Engineer: The target is a DUF2093 domain-containing protein from Pseudomonadota: MLMSQSGRLARLHYLSGGFRQLSAGDHVVCAVSGQTIPLDMLRYWCAERQEAYATAEISVRRHLEGK

The starting antibody Fv, numbered sequentially along each chain, is: VH: QVQLVQSGAEVKKPGSSVKVSCKASGGTDSNYLIHWVRQAPGQGLEWMGIILFSSDQPYYNQRFKGRVTITADESTSTAYMELSSLRSEDTAVYYCARTEKTKGLSLYIDVWGQGTLVTVSS VL: DIVMTQTPLSLSVTPGQPASISCRSSQSLVSPYLPTSLHWYLQKPGQSPQLLIYEVSKRASGVPDRFSGSGSGTDFTLKISRVEAEDVGVYYCMQISKLPFTFGQGTKLEIK

The predicted pose of the binder on its target:
């Protein structure tokens, strides 16, 4: 029987071109909205902030907000 | 005070491409968005896409299905919009417009370019 | 795509009288973590659009206080308390809540 990673928060390391999974898990949380993002649906992040985002719209706004 | 100055009017044949430039003047920093919006004669406004200037990261309206390419050159403060495989219905005034950095995740267009008329005819 | 529907599409107003323009979105624009990104633009004859109202109700710099915006959810309104000759043009609502960003069809304001 294969053990599922379902329901666990993953830790990721974000790069400009992708991410690496550091811990077992199947989702992360959007830094702005708090929405759960399944890893296979994760498309938006900021490497500088090490943050994931649920949508392109959130990502654009959060990148624009930066210092 | 920021101004956006666009390249001049163009007349194009169907099937060709056009590249419109949009230069920001007045000392803008690198952390803003450039939008591209078009307006066919006698018609309303249609949003085409954006680019986050400092990262050269575009986002497109999928109605254009890869015919539009938006780029930025931070060193010259200039954004570009290229529309390929031109059709007569692409005849329009093309505007660039800006959203500058704001507080609290605000996002709204605050400055518009003068517009560039692109005419597509045989 | 979020469809923005403006009513009326054309408006003829006697100077000094009020005007009201409605904008309805096909989906709610409200978010608990983001400002409501419903904005109003005026395009005067022969000119580029210019910002009037941002985030539902905030007036842009230099916009007279006779312009006001209100609404929530899917229903938004631009009001002009006393129309002046300089107010002629086409008014657009715009949502910048969800990609692709979209405009209403426009409302042409004319002086009667």
């Amino acid at each position: 029987m294969l053990m599922s990673q379902s329901g666990r928060l993953a830790r990721l390391h974000y790069l400009s071109g992708g991410f690496r999974q550091l811990s077992a898990g199947d989702h992360v949380v959007c830094a702005v909205s708090g929405q759960t993002i399944p890893l296979d649906m994760l498309r938006y992040w900021c490497a500088e902030r090490q943050e994931a985002y649920a949508t392109a719209e959130i990502s654009v706004r959060r990148h624009l907000e930066g210092k | 005070q920021v101004q956006l100055v666009q390249s001049g009017a163009e007349v194009k044949k169907p099937g060709s491409s056009v590249k419109v430039s949009c230069k920001a003047s007045g000392g803008t920093d690198s952390n803003y968005l450039i939008h591209w919006v078009r307006q066919a004669p006698g018609q309303g406004l249609e949003w085409m896409g954006i680019i986050l200037f400092s990262s050269d990261q575009p986002y497109y309206n999928q109605r254009f299905k890869g015919r539009v390419t938006i780029t930025a050159d931070e060193s010259t403060s200039t954004a570009y919009m290229e529309l390929s495989s031109l059709r007569s219905e692409d005849t329009a005034v093309y505007y660039c417009a800006r959203t500058e950095k704001t507080k609290g995740l605000s996002l709204y267009i605050d400055v518009w370019g003068q517009g560039t008329l692109v005419t597509v005819s045989s | 795509d979020i469809v923005m529907t403006q009513t009326p599409l054309s408006l003829s107003v006697t100077p000094g009288q009020p005007a009201s323009i409605s904008c309805r979105s096909s989906q709610s624009l409200v978010s608990p973590y983001l400002p409501t990104s419903l904005h109003w633009y005026l395009q005067k004859p022969g000119q580029s659009p210019q910002l009037l109202i941002y985030e539902v109700s905030k007036r842009a710099s230099g916009v007279p206080d006779r312009f006001s915006g209100s609404g929530s959810g899917t229903d938004f309104t631009l009001k002009i308390s006393r129309v002046e000759a300089e107010d002629v043009g086409v008014y657009y609502c715009m949502q910048i809540s969800k990609l692709p960003f979209t405009f209403g069809q426009g409302t042409k304001l004319e002086i009667k």

Analyst: All structures and binding outcomes here are computed predictions, not measurements.

Engineer: The first round is heavy-chain T102N, in CDR-H3, where Thr102 only grazes the target's Glu65. Is the binder predicted to improve with this edit?

Analyst: It appears not; predicted binding worsens. The variant has no reliable pose, so its contacts cannot explain the loss. Threonine's branched side chain may help shape the loop in a way asparagine does not.

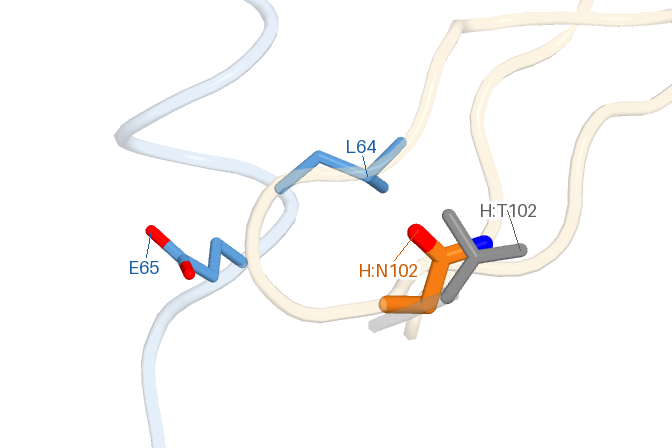
Heavy-chain T102N, overlaid on the earlier design's pose, with the old side chain gray, the new one orange and the target's Leu64 and Glu65 blue. Each close-up shows one of several predicted models, with close polar atoms joined by dashes; the text counts only contacts that most of the models share.

Engineer: Light-chain Phe101, in CDR-L3, makes marginal contact with the target's Glu57. How would you tag the F101I variant: better, worse or tie?

Analyst: Worse, by prediction, and its placement on the target is uncertain. Since the ring contributes so little direct contact, it may instead support the neighboring loops, filling space that the smaller isoleucine leaves empty.

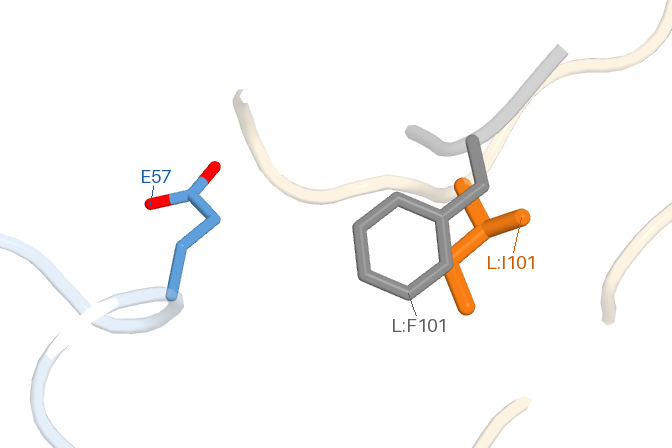
Light-chain F101I, shown with the target's Glu57.

Engineer: In the same loop, light-chain Lys98 also brushes the target's Glu57. Does K98R leave the predicted affinity intact?

Analyst: No, predicted affinity drops, and no dependable pose emerges. Both side chains are positive, so keeping a charge near the glutamate is not enough. Arginine's broader tip might fit less well, but the cause is unclear.

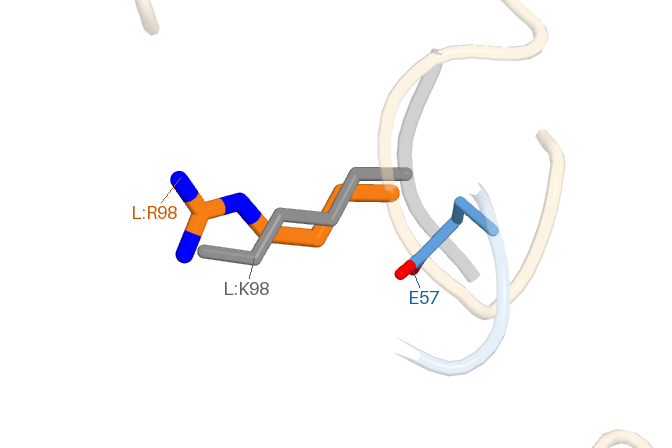
Light-chain K98R, placed on the earlier design's pose, with the target's Glu57.

Engineer: Heavy-chain Leu33, in CDR-H1, rests against Val60 and Leu64 on the target's helix. After L33F, is the binder expected to bind more or less avidly?

Analyst: Less avidly, the prediction suggests, with no trustworthy bound arrangement. Phenylalanine is still hydrophobic, so the likely problem is shape: a large, flat ring may crowd a patch that leucine fits.

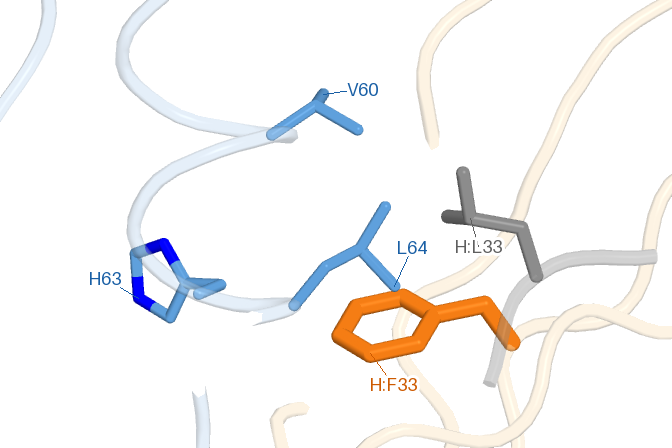
Heavy-chain L33F, with the target's Val60, His63 and Leu64.

Engineer: Light-chain Ser97, in CDR-L3, lies just within reach of the target's Glu57 and Arg61. Which direction does computed affinity move with S97D?

Analyst: Downward in the prediction, so the starting sequence is still the working design. There is no firm pose to inspect. Aspartate could in principle pair with Arg61, but repulsion from Glu57 may outweigh that attraction.

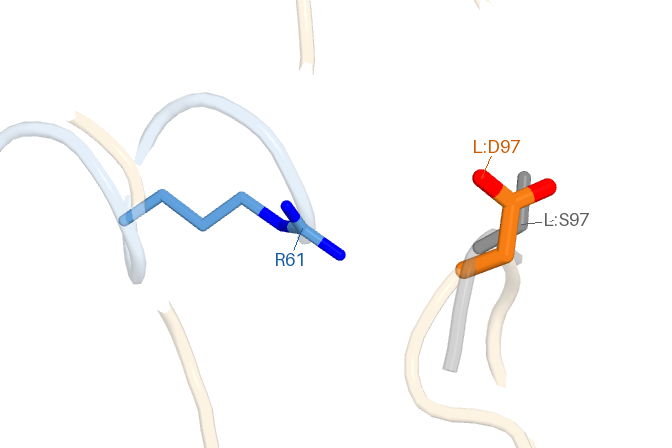
Light-chain S97D, beside the target's Arg61.

Engineer: Next door, light-chain Ile96 hydrogen-bonds through its backbone to the target's Arg61. Were the binder to carry I96L, how would it fare against the working design?

Analyst: Likely better, according to the prediction, and I96L is carried forward. Leu96 keeps the backbone bond to Arg61, while heavy-chain Thr99 gains packing against the target's Leu64. Leucine differs from isoleucine only in where it branches, which may let the loops of both chains settle more closely around the helix.

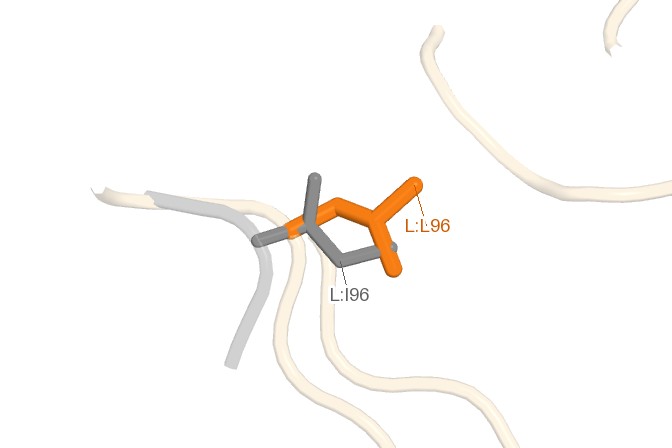
Light-chain I96L, with no target residue near enough to be drawn.

Engineer: Heavy-chain Gly104, in CDR-H3, has only a glancing contact with the target's Glu65. Is the binder improved by G104L in the prediction?

Analyst: It appears not; modelled binding worsens sharply, and the variant cannot be placed with confidence. Glycine permits backbone turns that other residues resist and takes up very little room. Leucine could either distort the loop or collide with its surroundings.

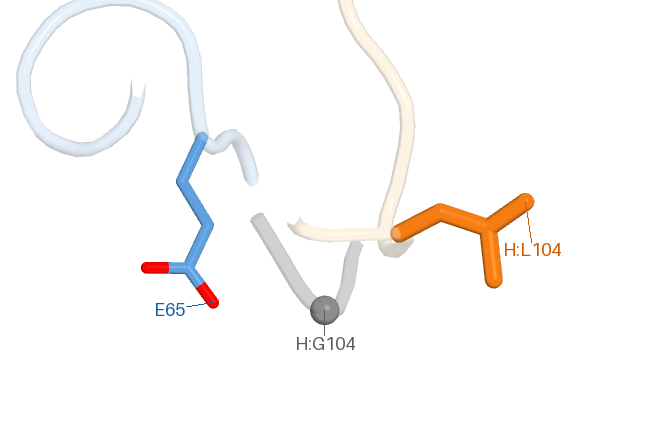
Heavy-chain G104L, superimposed on the earlier design's pose, with the target's Glu65.

Engineer: Heavy-chain Leu105, also in CDR-H3, lies against the target's Arg61, Arg62 and Glu65, and its backbone hydrogen-bonds to Arg61. Which tag does L105G get: better, worse or tie?

Analyst: Worse, and by a large predicted margin, with no credible pose. Arginine and glutamate have nonpolar stretches below their charged tips, and leucine can nestle against these. Glycine removes that packing surface and probably loosens the loop too.

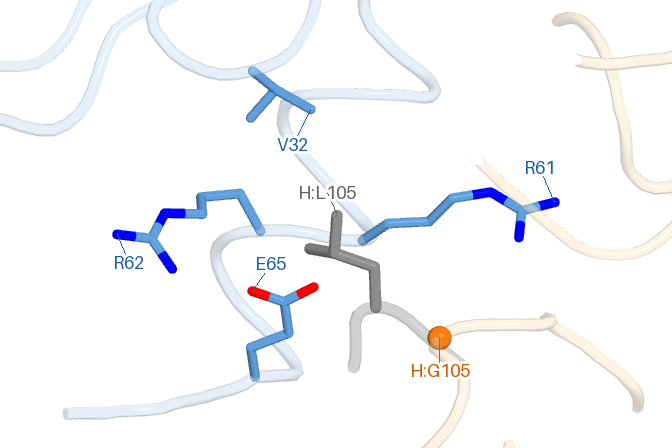
Heavy-chain L105G, with the target's Val32, Arg61, Arg62 and Glu65.

Engineer: Heavy-chain L105S replaces that same leucine, lying across the target's Arg61, Arg62 and Glu65, with serine. Does modelled affinity stay intact?

Analyst: No, modelled affinity falls far below that of the working design, and the pose is again unresolved. Serine lacks glycine's unusual flexibility, so a loosened loop is unlikely to explain both losses. The missing hydrophobic side chain is the more plausible common cause.

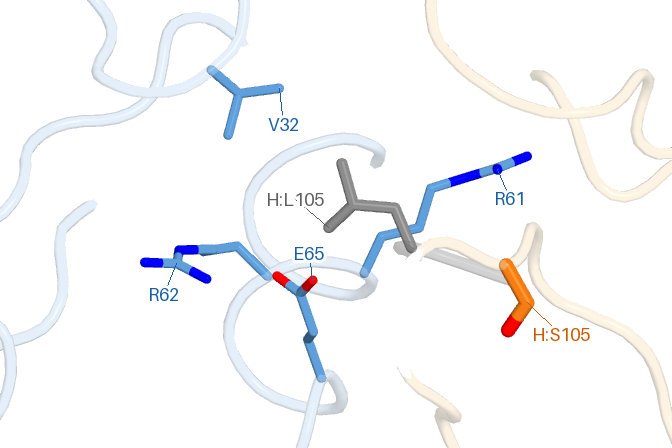
Heavy-chain L105S, overlaid on the earlier design's pose, with the target's Val32, Arg61, Arg62 and Glu65.

Engineer: Heavy-chain Glu100, earlier in CDR-H3, just skims the target's Leu64. After E100P, is binding predicted to be more or less avid?

Analyst: More avid, it seems from the prediction, so E100P joins I96L in the working design. Pro100 still hardly meets Leu64, but heavy-chain Leu33 regains the packing on Leu64 that it has in the starting design. Proline may hold the loop in a useful shape, and removing a charge beside a hydrophobic patch could also help.

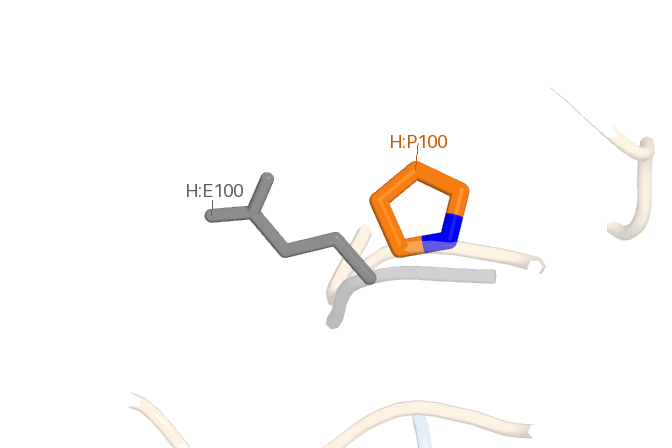
Heavy-chain E100P, with no target residue close enough to appear.

Engineer: Light-chain Leu34, in CDR-L1, leans on the target's Arg61. Which way does predicted affinity move with L34F?

Analyst: Upward, as computed, and L34F is kept as well. Phe34 still sits against Arg61, and the backbone of heavy-chain Leu105 gains a hydrogen bond to the target's Glu65. An aromatic face suits arginine's flat, positively charged end, so a cation–pi interaction is a reasonable guess, perhaps with better seating of CDR-H3.

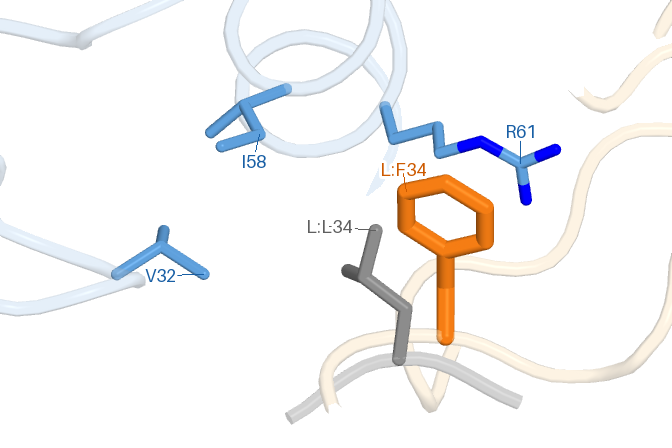
Light-chain L34F, with the target's Val32, Ile58 and Arg61.

Engineer: Light-chain Ser97 still sits at the fringe of the target's Glu57 and Arg61. Were the binder to carry S97R, how would it compare with the working design?

Analyst: Likely on par, by prediction, so serine stays. Arg97 makes the same faint contacts and gains no evident salt bridge to Glu57. Tolerance of such a large residue suggests that aspartate's trouble is charge more than size, although the two edits are made on different working designs.

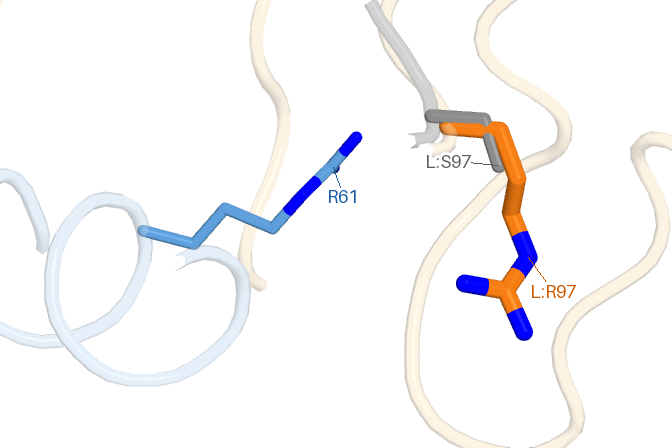
Light-chain S97R, shown with the target's Arg61.

Engineer: Heavy-chain Leu52, in CDR-H2, now presses against the target's His63 and Leu64. Does L52Y improve the binder in the prediction?

Analyst: It appears not; computed binding worsens. Tyr52 keeps the packing on His63 but loses it on Leu64, and heavy-chain Asn31 loses its hydrogen bond to the His63 backbone. The longer, more rigid tyrosine may fit this end of the helix poorly and nudge the adjacent loop.

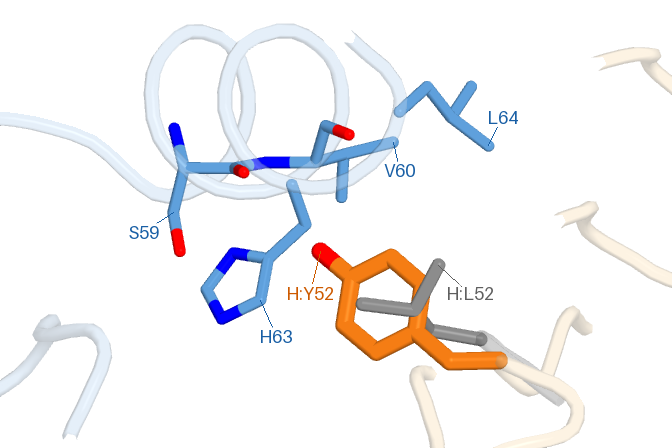
Heavy-chain L52Y, with the target's Ser59, Val60, His63 and Leu64.

Engineer: Heavy-chain Asn31, in CDR-H1, hydrogen-bonds to the backbone of the target's His63 and Leu64. Would you tag N31Q as better, worse or tie?

Analyst: A predicted tie, and the working design keeps asparagine. Gln31 loses those bonds and only brushes both residues, so the contacts do not explain the result. Perhaps the bonds add little over bonding to water. If so, the loss with heavy-chain L52Y may owe more to packing than to the missing hydrogen bond.

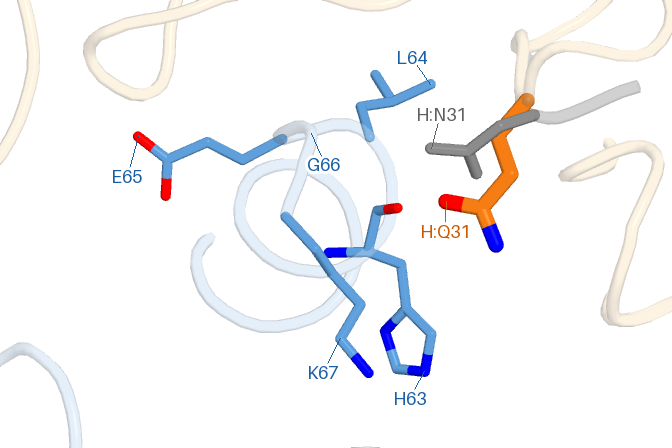
Heavy-chain N31Q, with the target's residues from His63 through Lys67.

Engineer: Heavy-chain Leu105 still covers the target's Arg61, Arg62 and Glu65, now with backbone hydrogen bonds to Arg61 and Glu65. Does L105T leave the expected affinity intact?

Analyst: No, expected affinity drops steeply, and no convincing pose remains. Threonine offers a methyl group but is short and partly polar. Like glycine and serine, it could in principle make the same backbone bonds, which points to leucine's reach and nonpolar bulk as what all three lack.

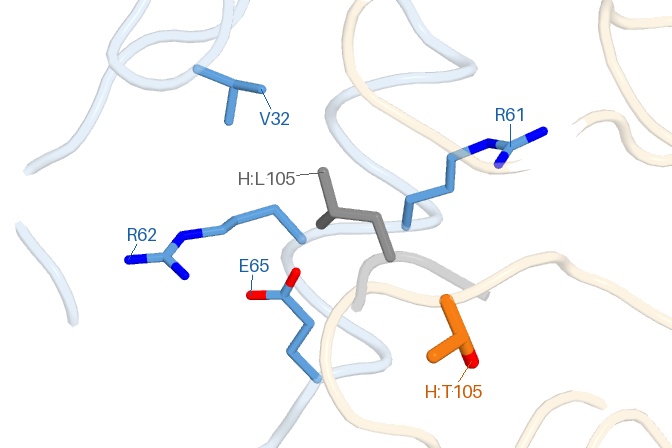
Heavy-chain L105T, with the target's Val32, Arg61, Arg62 and Glu65.

Engineer: Which design ranks best overall?

Analyst: The one carrying heavy-chain E100P and light-chain L34F/I96L. It is predicted to bind far better than the starting design, with moderate confidence in the modelled interface. Its sequence is: VH: QVQLVQSGAEVKKPGSSVKVSCKASGGTDSNYLIHWVRQAPGQGLEWMGIILFSSDQPYYNQRFKGRVTITADESTSTAYMELSSLRSEDTAVYYCARTPKTKGLSLYIDVWGQGTLVTVSS VL: DIVMTQTPLSLSVTPGQPASISCRSSQSLVSPYFPTSLHWYLQKPGQSPQLLIYEVSKRASGVPDRFSGSGSGTDFTLKISRVEAEDVGVYYCMQLSKLPFTFGQGTKLEIK

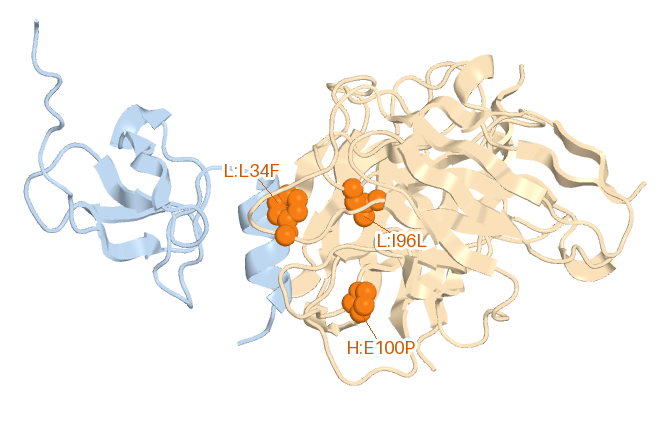
The whole final complex, with the target pale blue, the binder pale orange and the side chains that differ from the start as orange spheres.

Engineer: What does this target want from a binder?

Analyst: The predictions favor a close fit along the target's helix from Ala56 to Glu65, especially around Arg61. That arginine is surrounded by hydrophobic side chains from heavy-chain Leu105 and Leu107 and light-chain Phe34, where an aromatic ring outranks leucine. It also hydrogen-bonds to light-chain Ser37 and the backbone of light-chain Leu96.

The target's Val60, His63 and Leu64 form another patch, covered by heavy-chain Leu33, Ile50, Leu52, Tyr59 and Thr99. Here leucine is favored over the aromatic residues tried at heavy-chain positions 33 and 52. Light-chain Leu99 holds the target's Glu57, and light-chain Tyr33 reaches the target's loop at Val32 and Ser33. Heavy-chain Pro100 and light-chain Leu96 seem to help indirectly, probably through loop shape.

The predictions argue most strongly against a small or polar replacement for heavy-chain Leu105 and against bulk at heavy-chain Gly104. They also favor keeping heavy-chain Thr102 and light-chain Lys98 and Phe101, and avoiding aspartate at light-chain position 97. Arginine there and glutamine at heavy-chain position 31 are tolerated, but neither brings a predicted gain.